# Mutations in a nanobody designed against GrpE

The target is the nucleotide exchange factor GrpE from Bacteroidota: MIAIINQVFEIQQKLQQRGDTIADRNFKRIYHEFETLGYNVIDPAGRDYKETDTDIEATLSGGLSTGMKITRVLKPIIYQADSGLQPLLVQKGIVIAEGEQK

The starting nanobody, numbered sequentially along its chain, is: QVQLVESGGGVVQPGRSLRLSCAASGFTFYILFMGWYRQAPGKQRELVARIFLRTGATNYADSVKGRFTISRDNSKNTMYLQMNSLKPEDTAVYYCAAFVTYRSSPASFYWGQGTQVTVSS

Predicted structure:
């Protein structure tokens, strides 16, 4: 399950990097099926980075600075919904965080 | 902070219908999913229905499939549960819930206060 989601996410990222939208509807349908199975896949790109965040593992790029943001997502955050209970974090996002340049 | 307010509960006879509403306020545009859960006396809380806001995907408990429909008003942060063909075993406190992300923090799960649904003669 998780390994399949990671491959789908990676393929989508590669196409997006090329500006290629040919498969966008296919990805939406795939993510719909993941959600039907109880998996919620989150892309945290653009979120503020905090060392206290528990849903990601970050590599800091370009040295230490204030105003750090997640600029690159290598693996998505994945939650598994549970019947009657809170969603379970089953994969932390693997990300690169960078400070804002002036 | 997210606040969830349920309405529409009550006492009805078997075979009748009710419509529950859940209004969400004070949160951003980052709702991942909303859902209805229920807890009958002496039982554990269980999922009734869930809707994912990004794709519109839904999940239903087997015991309500075909009788209950979850829906969302796109113009408002309001979710509904249409409950048809109600049975005595549907008697429970019904809770609205939402899984929400913020621009600056990890996702969090929120509960409403609950609304009583009683199905009896």
């Amino acid at each position: 399950m998780i390994a399949i989601i990671n491959q789908v996410f990676e393929i989508q990222q590669k196409l997006q990097q090329r500006g290629d939208t040919i498969a966008d509807r296919n990805f939406k349908r795939i993510y719909h099926e993941f959600e039907t199975l109880g998996y919620n896949v989150i892309d945290p790109a653009g979120r503020d980075y905090k060392e206290t965040d528990t849903d990601i593992e970050a590599t800091l790029s370009g040295g230490l600075s204030t105003g750090m943001k997640i600029t690159r997502v290598l693996k998505p955050i994945i939650y598994q919904a549970d019947s009657g209970l809170q969603p379970l974090l089953v994969q932390k996002g693997i990300v690169i965080a960078e400070g804002e340049q002036k | 902070q997210v606040q969830l307010v349920e309405s529409g509960g009550g006492v009805v006879q078997p075979g009748r219908s009710l419509r529950l509403s859940c209004a969400a306020s004070g949160f951003t545009f980052y709702i991942l999913f909303m859902g209805w859960y229920r807890q009958a006396p002496g039982k554990q809380r269980e999922l009734v229905a869930r809707i994912f806001l990004r794709t519109g995907a839904t999940n239903y408990a087997d015991s309500v499939k075909g009788r209950f429909t979850i829906s969302r008003d796109n113009s408002k942060n309001t979710m509904y549960l249409q409950m048809n063909s109600l049975k005595p075993e549907d008697t429970a406190v019904y809770y609205c819930a939402a899984f929400v992300t913020y621009r600056s923090s990890p996702a969090s799960f929120y509960w409403g206060q609950g609304t009583q649904v009683t199905v009896s003669s």

All structures and binding changes described here are computed predictions, not measurements.

## 1. Position 105

The first variant has glycine in place of nanobody Ser105, a CDR3 residue that only grazes GrpE Arg47. Its predicted interaction gains strength over the starting design, and it becomes the parent. The Gly105 backbone hydrogen-bonds to GrpE Arg47, while the neighbouring Ser104 loses its backbone bond to GrpE Lys50. Glycine's flexibility may let the loop turn more comfortably.

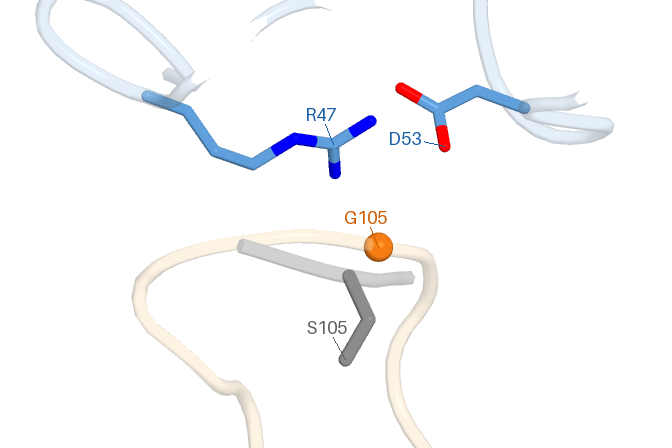
Glycine (orange) in place of Ser105 (gray), with GrpE Arg47 and Asp53 (blue). Here and below, any dashes link polar atoms that lie close in one sampled model; the text follows the consensus of the predictions, so the two can differ.

## 2. Position 106

This variant has asparagine in place of CDR3 Pro106, which rests against GrpE Asp55. Against the parent, predicted binding is far worse. Asn106 keeps that contact and adds hydrogen bonds to GrpE Thr54, but these apparently cannot replace proline's restraint on the loop.

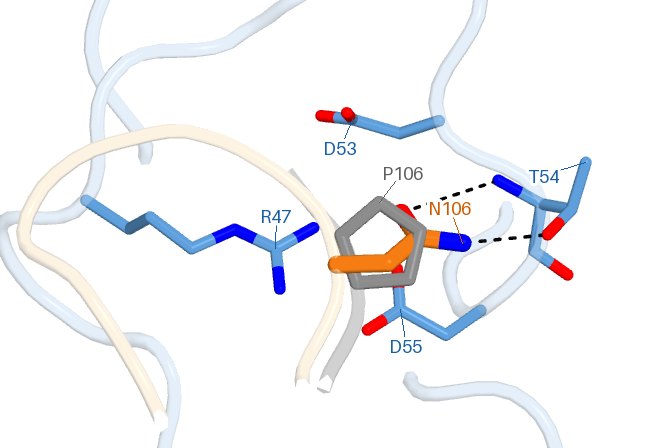
Asparagine in place of Pro106, with GrpE Thr54 and Asp55.

## 3. Position 106 again

Tyrosine in place of Pro106 removes the same ring from beside GrpE Asp55. Modelled affinity falls sharply relative to the parent. Tyr106 instead meets GrpE Arg47 and hydrogen-bonds to Asp53, while nanobody Ala107 gains contact with GrpE Tyr79 and CDR2 leaves GrpE Tyr31. Both replacements suggest that proline's shape matters more than added hydrogen bonds.

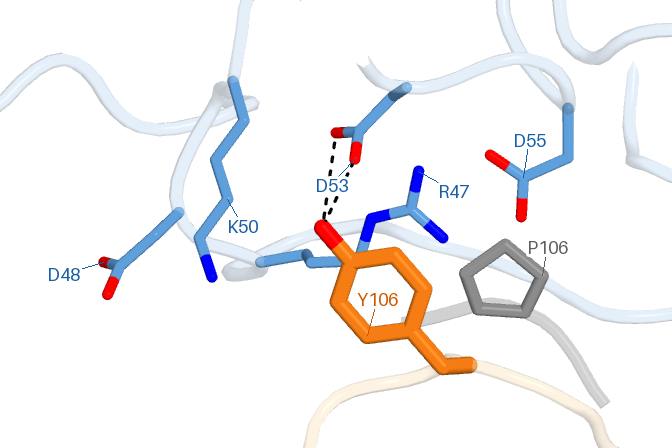
Tyrosine in place of Pro106, with GrpE Arg47, Asp53 and Asp55, the parent overlaid on the new pose.

## 4. Position 99

Isoleucine stands in place of Phe99, a CDR3 residue lying against GrpE Tyr79 and Pro87. The computed interaction is much weaker than the parent's. No reliable binding pose emerges. Isoleucine is also hydrophobic, so this patch probably needs the reach and flat face of the phenyl ring.

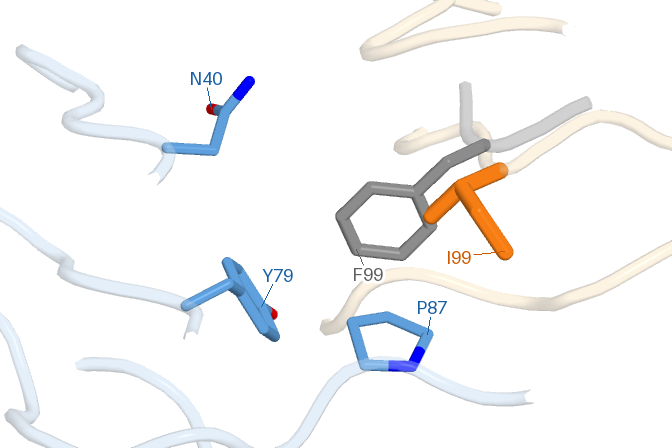
Isoleucine in place of Phe99, with GrpE Tyr79 and Pro87.

## 5. Positions 33 and 57

Asparagine in place of CDR1 Phe33 accompanies histidine in place of CDR2 Ala57. Phe33 contacts GrpE Ala81 and Pro87, and Ala57 sits against the target's helical His32 and Glu35. The prediction is far worse than for the parent. The nanobody cannot be placed with confidence; lost aromatic packing, crowding at the helix or both may be responsible.

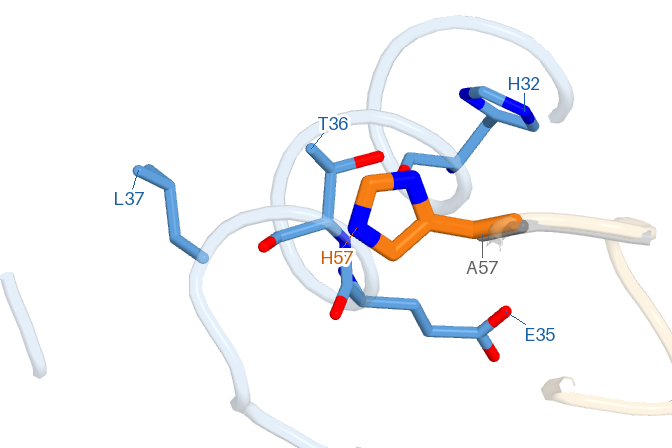
Histidine in place of Ala57, overlaid on the parent's pose, with GrpE His32 and Glu35.

## 6. Positions 52 and 99

This variant has arginine in place of CDR2 Phe52, which contacts GrpE Glu35 and Asn40, and tyrosine in place of Phe99, beside GrpE Tyr79 and Pro87. Expected affinity drops far below the parent's. The pose is uncertain. Both mutations add polarity at packing sites, but their effects cannot be separated.

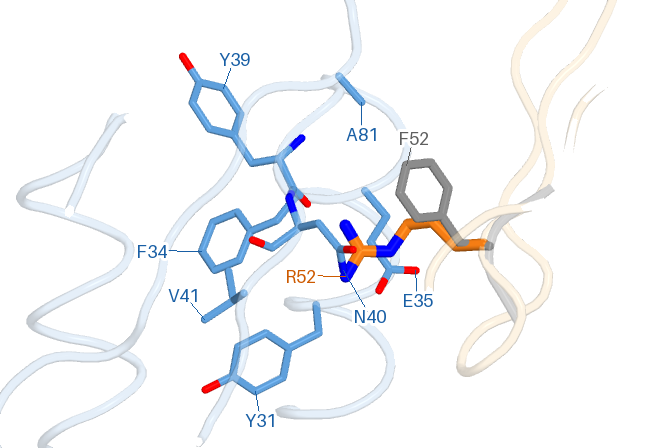
Arginine in place of Phe52, overlaid on the parent's pose, with GrpE Glu35 and Asn40.

## 7. Positions 50 and 99

Leucine in place of CDR2 Arg50 comes with valine in place of Phe99. Arg50 touches GrpE Ala81 and hydrogen-bonds to its backbone, while Phe99 spans GrpE Tyr79 and Pro87. The predicted interaction weakens greatly against the parent. Leu50 contacts GrpE Ala81 and Asp82 without that bond, and Val99 reaches only GrpE Pro87. CDR2 also leaves GrpE Tyr31, and new packing by nanobody Phe33, Leu47 and Phe52 seems insufficient to compensate.

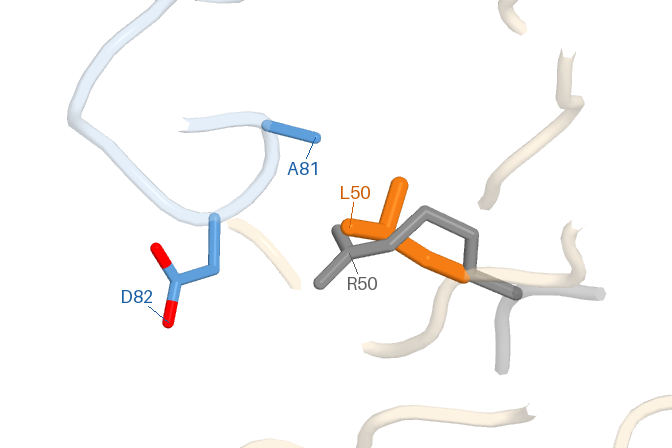
Leucine in place of Arg50, with GrpE Ala81 and Asp82.

## 8. Positions 54 and 99

Tryptophan in place of CDR2 Arg54 is paired with lysine in place of Phe99. Arg54 leans on GrpE Tyr31 and hydrogen-bonds to the target's Val41 backbone. Compared with the parent, computed binding is far worse. No dependable pose results. A charge at Phe99's packing site on GrpE Tyr79 and Pro87 is plausibly costly, though the tryptophan may contribute.

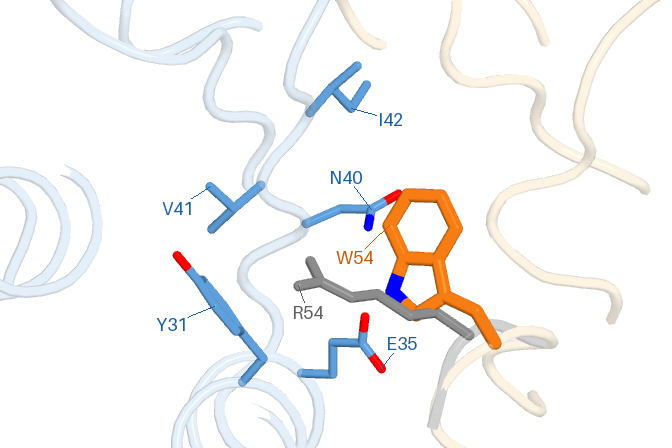
Tryptophan in place of Arg54, overlaid on the parent's pose, with GrpE Tyr31 and Val41.

## 9. Position 55

Histidine stands in place of CDR2 Thr55, which touches GrpE Tyr31, His32 and Glu35 and hydrogen-bonds to the last. Predicted affinity stays about level, and the parent is retained. His55 touches the same residues, and the backbone of nanobody residues 55 to 57 now bonds to GrpE Glu35. Nanobody Arg54 leaves GrpE Tyr31, so gains and losses may cancel.

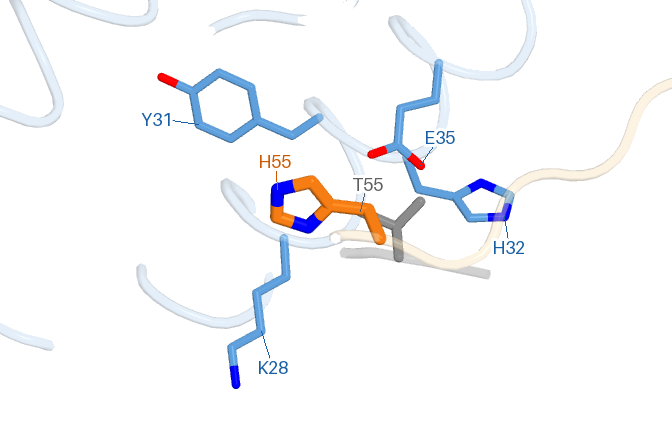
Histidine in place of Thr55, with GrpE Tyr31, His32 and Glu35.

## 10. Positions 50 and 52

This variant has phenylalanine in place of Arg50, which bonds to GrpE Ala81, and glutamine in place of Phe52, which lies on GrpE Glu35 and Asn40. The modelled interaction loses much of the parent's strength. Without a trustworthy pose the cause is unclear, but losing either arginine's polar group or the ring at 52 could unsettle CDR2.

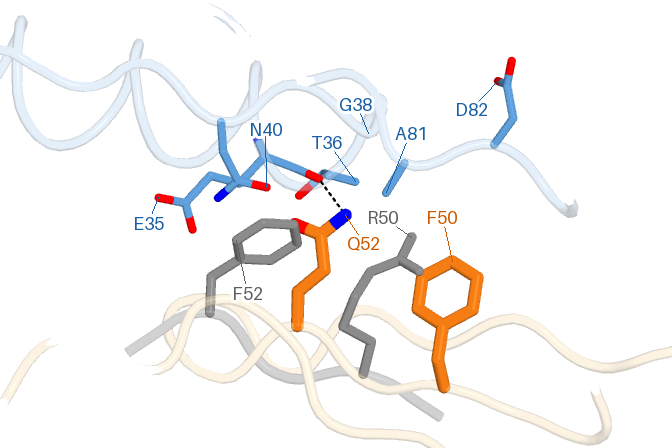
Phenylalanine in place of Arg50 and glutamine in place of Phe52, with GrpE Glu35, Asn40 and Ala81.

## 11. Positions 53 and 102

Alanine in place of CDR2 Leu53 accompanies phenylalanine in place of CDR3 Tyr102. Leu53 has no consistent target contact, and Tyr102 only brushes GrpE Arg47. Predicted binding is better than the parent's, and both mutations carry forward. Contacts at both positions are unchanged and do not explain the gain.

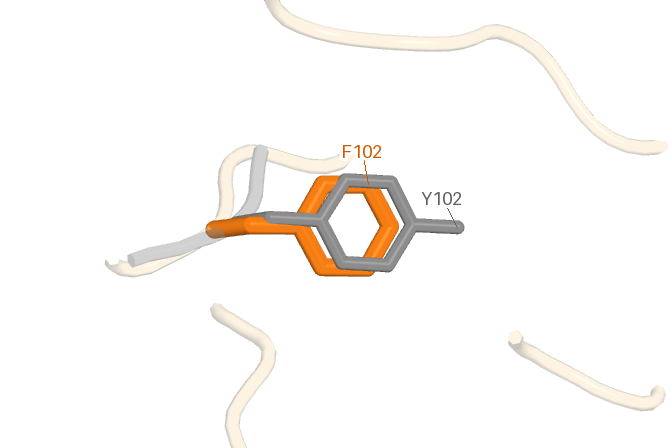
Phenylalanine in place of Tyr102, with no GrpE residue near enough to draw.

## 12. Positions 33 and 99

Arginine in place of Phe33 and isoleucine in place of Phe99 remove rings that together cover GrpE Tyr79, Ala81 and Pro87. Computed affinity falls steeply relative to the new parent. The pose is unresolved. Ile99 alone was similarly damaging in variant 4, so the effect of Arg33 remains unknown.

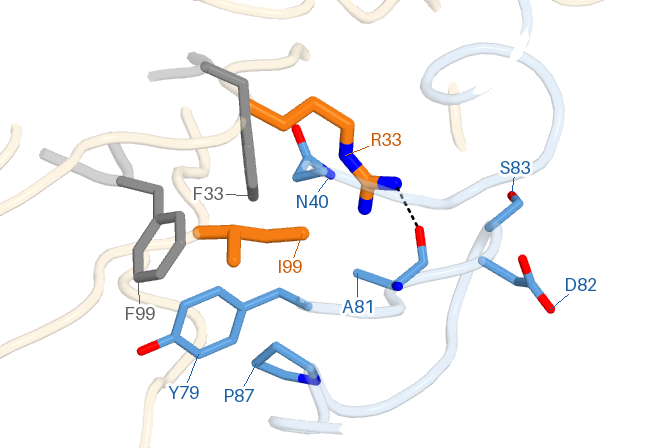
Arginine in place of Phe33 and isoleucine in place of Phe99, with GrpE Tyr79, Ala81 and Pro87.

## 13. Position 57

Serine in place of Ala57 adds a hydroxyl where the nanobody meets GrpE His32 and Glu35. The predicted interaction is far weaker than the parent's. Ser57 hydrogen-bonds to both residues but no longer packs against Glu35, and nanobody Asn59 loses its bond to the GrpE Thr36 backbone. The new bonds may not repay the cost of stripping water from the hydroxyl and disturbing the fit.

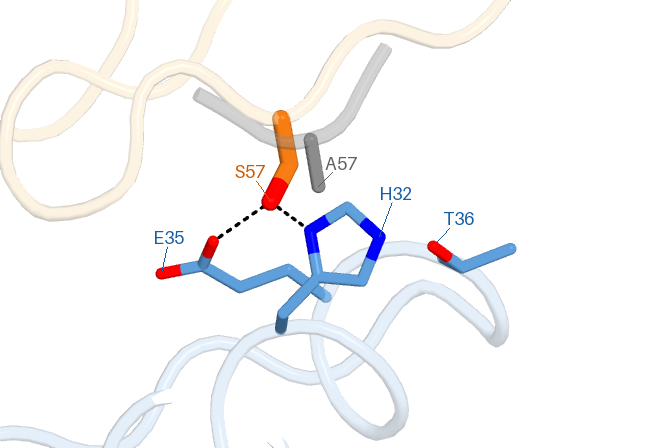
Serine in place of Ala57, with GrpE His32, Glu35 and Thr36.

## 14. Positions 99 and 103

Valine in place of Phe99, at GrpE Tyr79 and Pro87, joins tryptophan in place of CDR3 Arg103, which bonds backbone to backbone with GrpE Asp48. Modelled binding is far worse than the parent's. No convincing pose forms. Loss of Phe99 is the likely cause, although Trp103 is not tested alone.

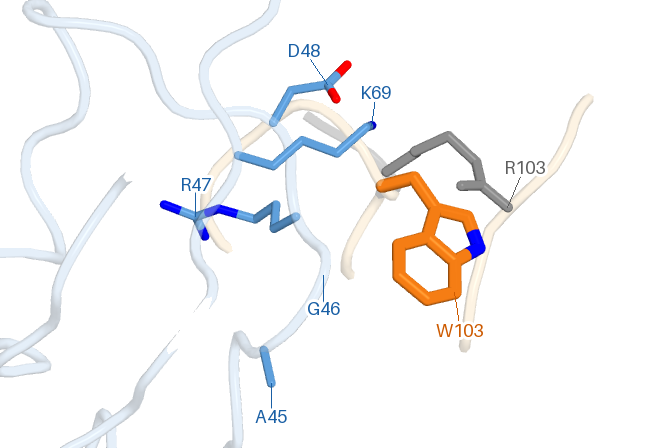
Tryptophan in place of Arg103, with GrpE Asp48 and Lys69.

## 15. Positions 32 and 109

This variant has isoleucine in place of CDR1 Leu32, which touches GrpE Ile42, and threonine in place of CDR3 Phe109, which covers GrpE Gln86 and Pro87. Predicted affinity falls relative to the parent. Ile32 keeps its contact and adds GrpE Asn40, whereas Thr109 scarcely reaches its partners, making it the likelier source of the loss.

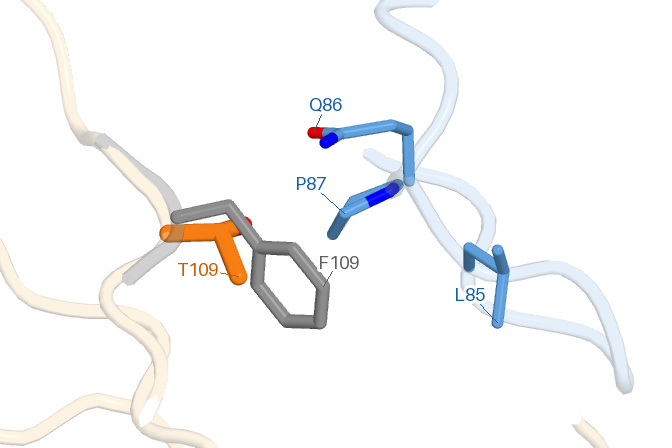
Threonine in place of Phe109, with GrpE Gln86 and Pro87.

## 16. Positions 32 and 107

Asparagine in place of Leu32, beside GrpE Ile42, comes with proline in place of CDR3 Ala107, which lightly touches GrpE Asp55 and Tyr79. The predicted interaction gains strength, and this variant becomes the parent. Asn32 keeps its contact, Pro107 settles against GrpE Ile42 and Tyr79, and nanobody Phe33 reaches GrpE Asn40. Proline may fill a nonpolar gap and stiffen the loop, but neither mutation is isolated.

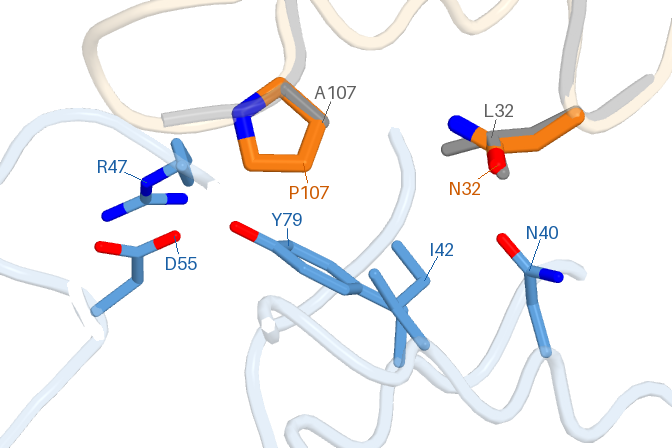
Asparagine in place of Leu32 and proline in place of Ala107, with GrpE Asn40, Ile42 and Tyr79.

## 17. Positions 103 and 109

Serine in place of Arg103 accompanies leucine in place of Phe109. Arg103 bonds to GrpE Asp48 near the target's like-charged Lys69, and Phe109 covers GrpE Gln86 and Pro87. Predicted binding is roughly equivalent, so the parent stays. Ser103 keeps the backbone bond, while Leu109 contacts only GrpE Gln86. Nanobody Arg50 trades a salt bridge with GrpE Asp82 for a bond to its backbone. Relief of charge repulsion may offset the lost packing.

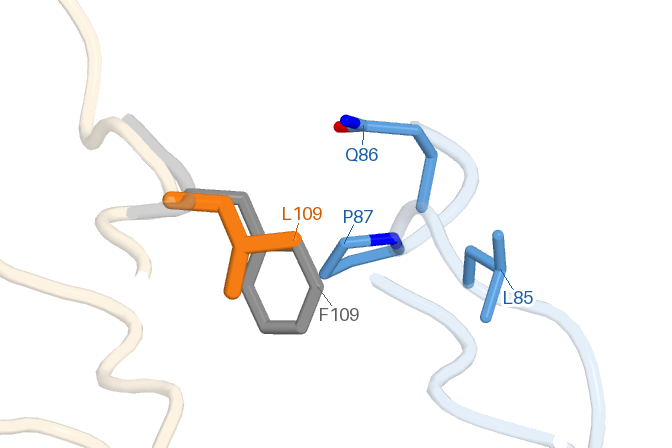
Leucine in place of Phe109, with GrpE Gln86 and Pro87.

## The resulting design

Variant 16 is the best overall and is predicted to bind far better than the starting nanobody, with a confidently modelled interface. It carries Asn32, Ala53, Phe102, Gly105 and Pro107: QVQLVESGGGVVQPGRSLRLSCAASGFTFYINFMGWYRQAPGKQRELVARIFARTGATNYADSVKGRFTISRDNSKNTMYLQMNSLKPEDTAVYYCAAFVTFRSGPPSFYWGQGTQVTVSS

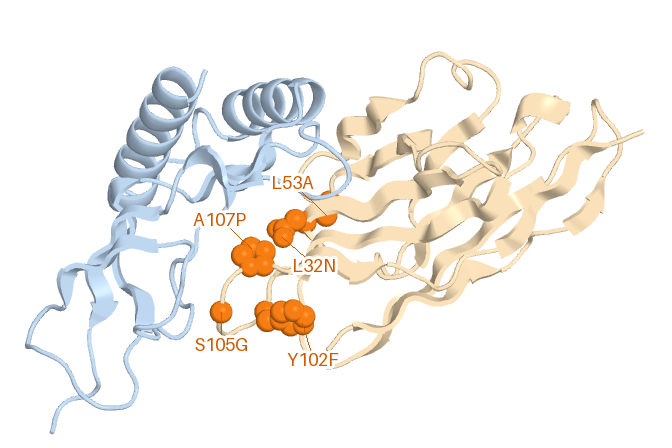
The final complex, with GrpE pale blue, the nanobody pale orange and mutated side chains as orange spheres.

The predictions favor nonpolar packing around GrpE Tyr79 and Pro87, supplied by nanobody Phe33, Phe99 and Phe109. The evidence is strongest for Phe99, since every variant lacking it fares far worse. Position 109 appears to suit a large hydrophobic residue, although it changes only in paired mutations. Nearby, framework Tyr37, Arg45 and Trp111 contact GrpE Leu85, and nanobody Arg50 pairs with GrpE Asp82.

Along the GrpE helix, the predictions favor a small nonpolar alanine at nanobody position 57 and accept threonine or histidine at 55. Paired mutations also support keeping Phe52. In CDR3 they favor residues that shape the backbone: glycine at 105, proline at 106 and probably proline at 107, while position 103 bonds through its main chain. The changes to avoid are replacing Phe99 and trading the fit of Ala57 or Pro106 for extra hydrogen bonds.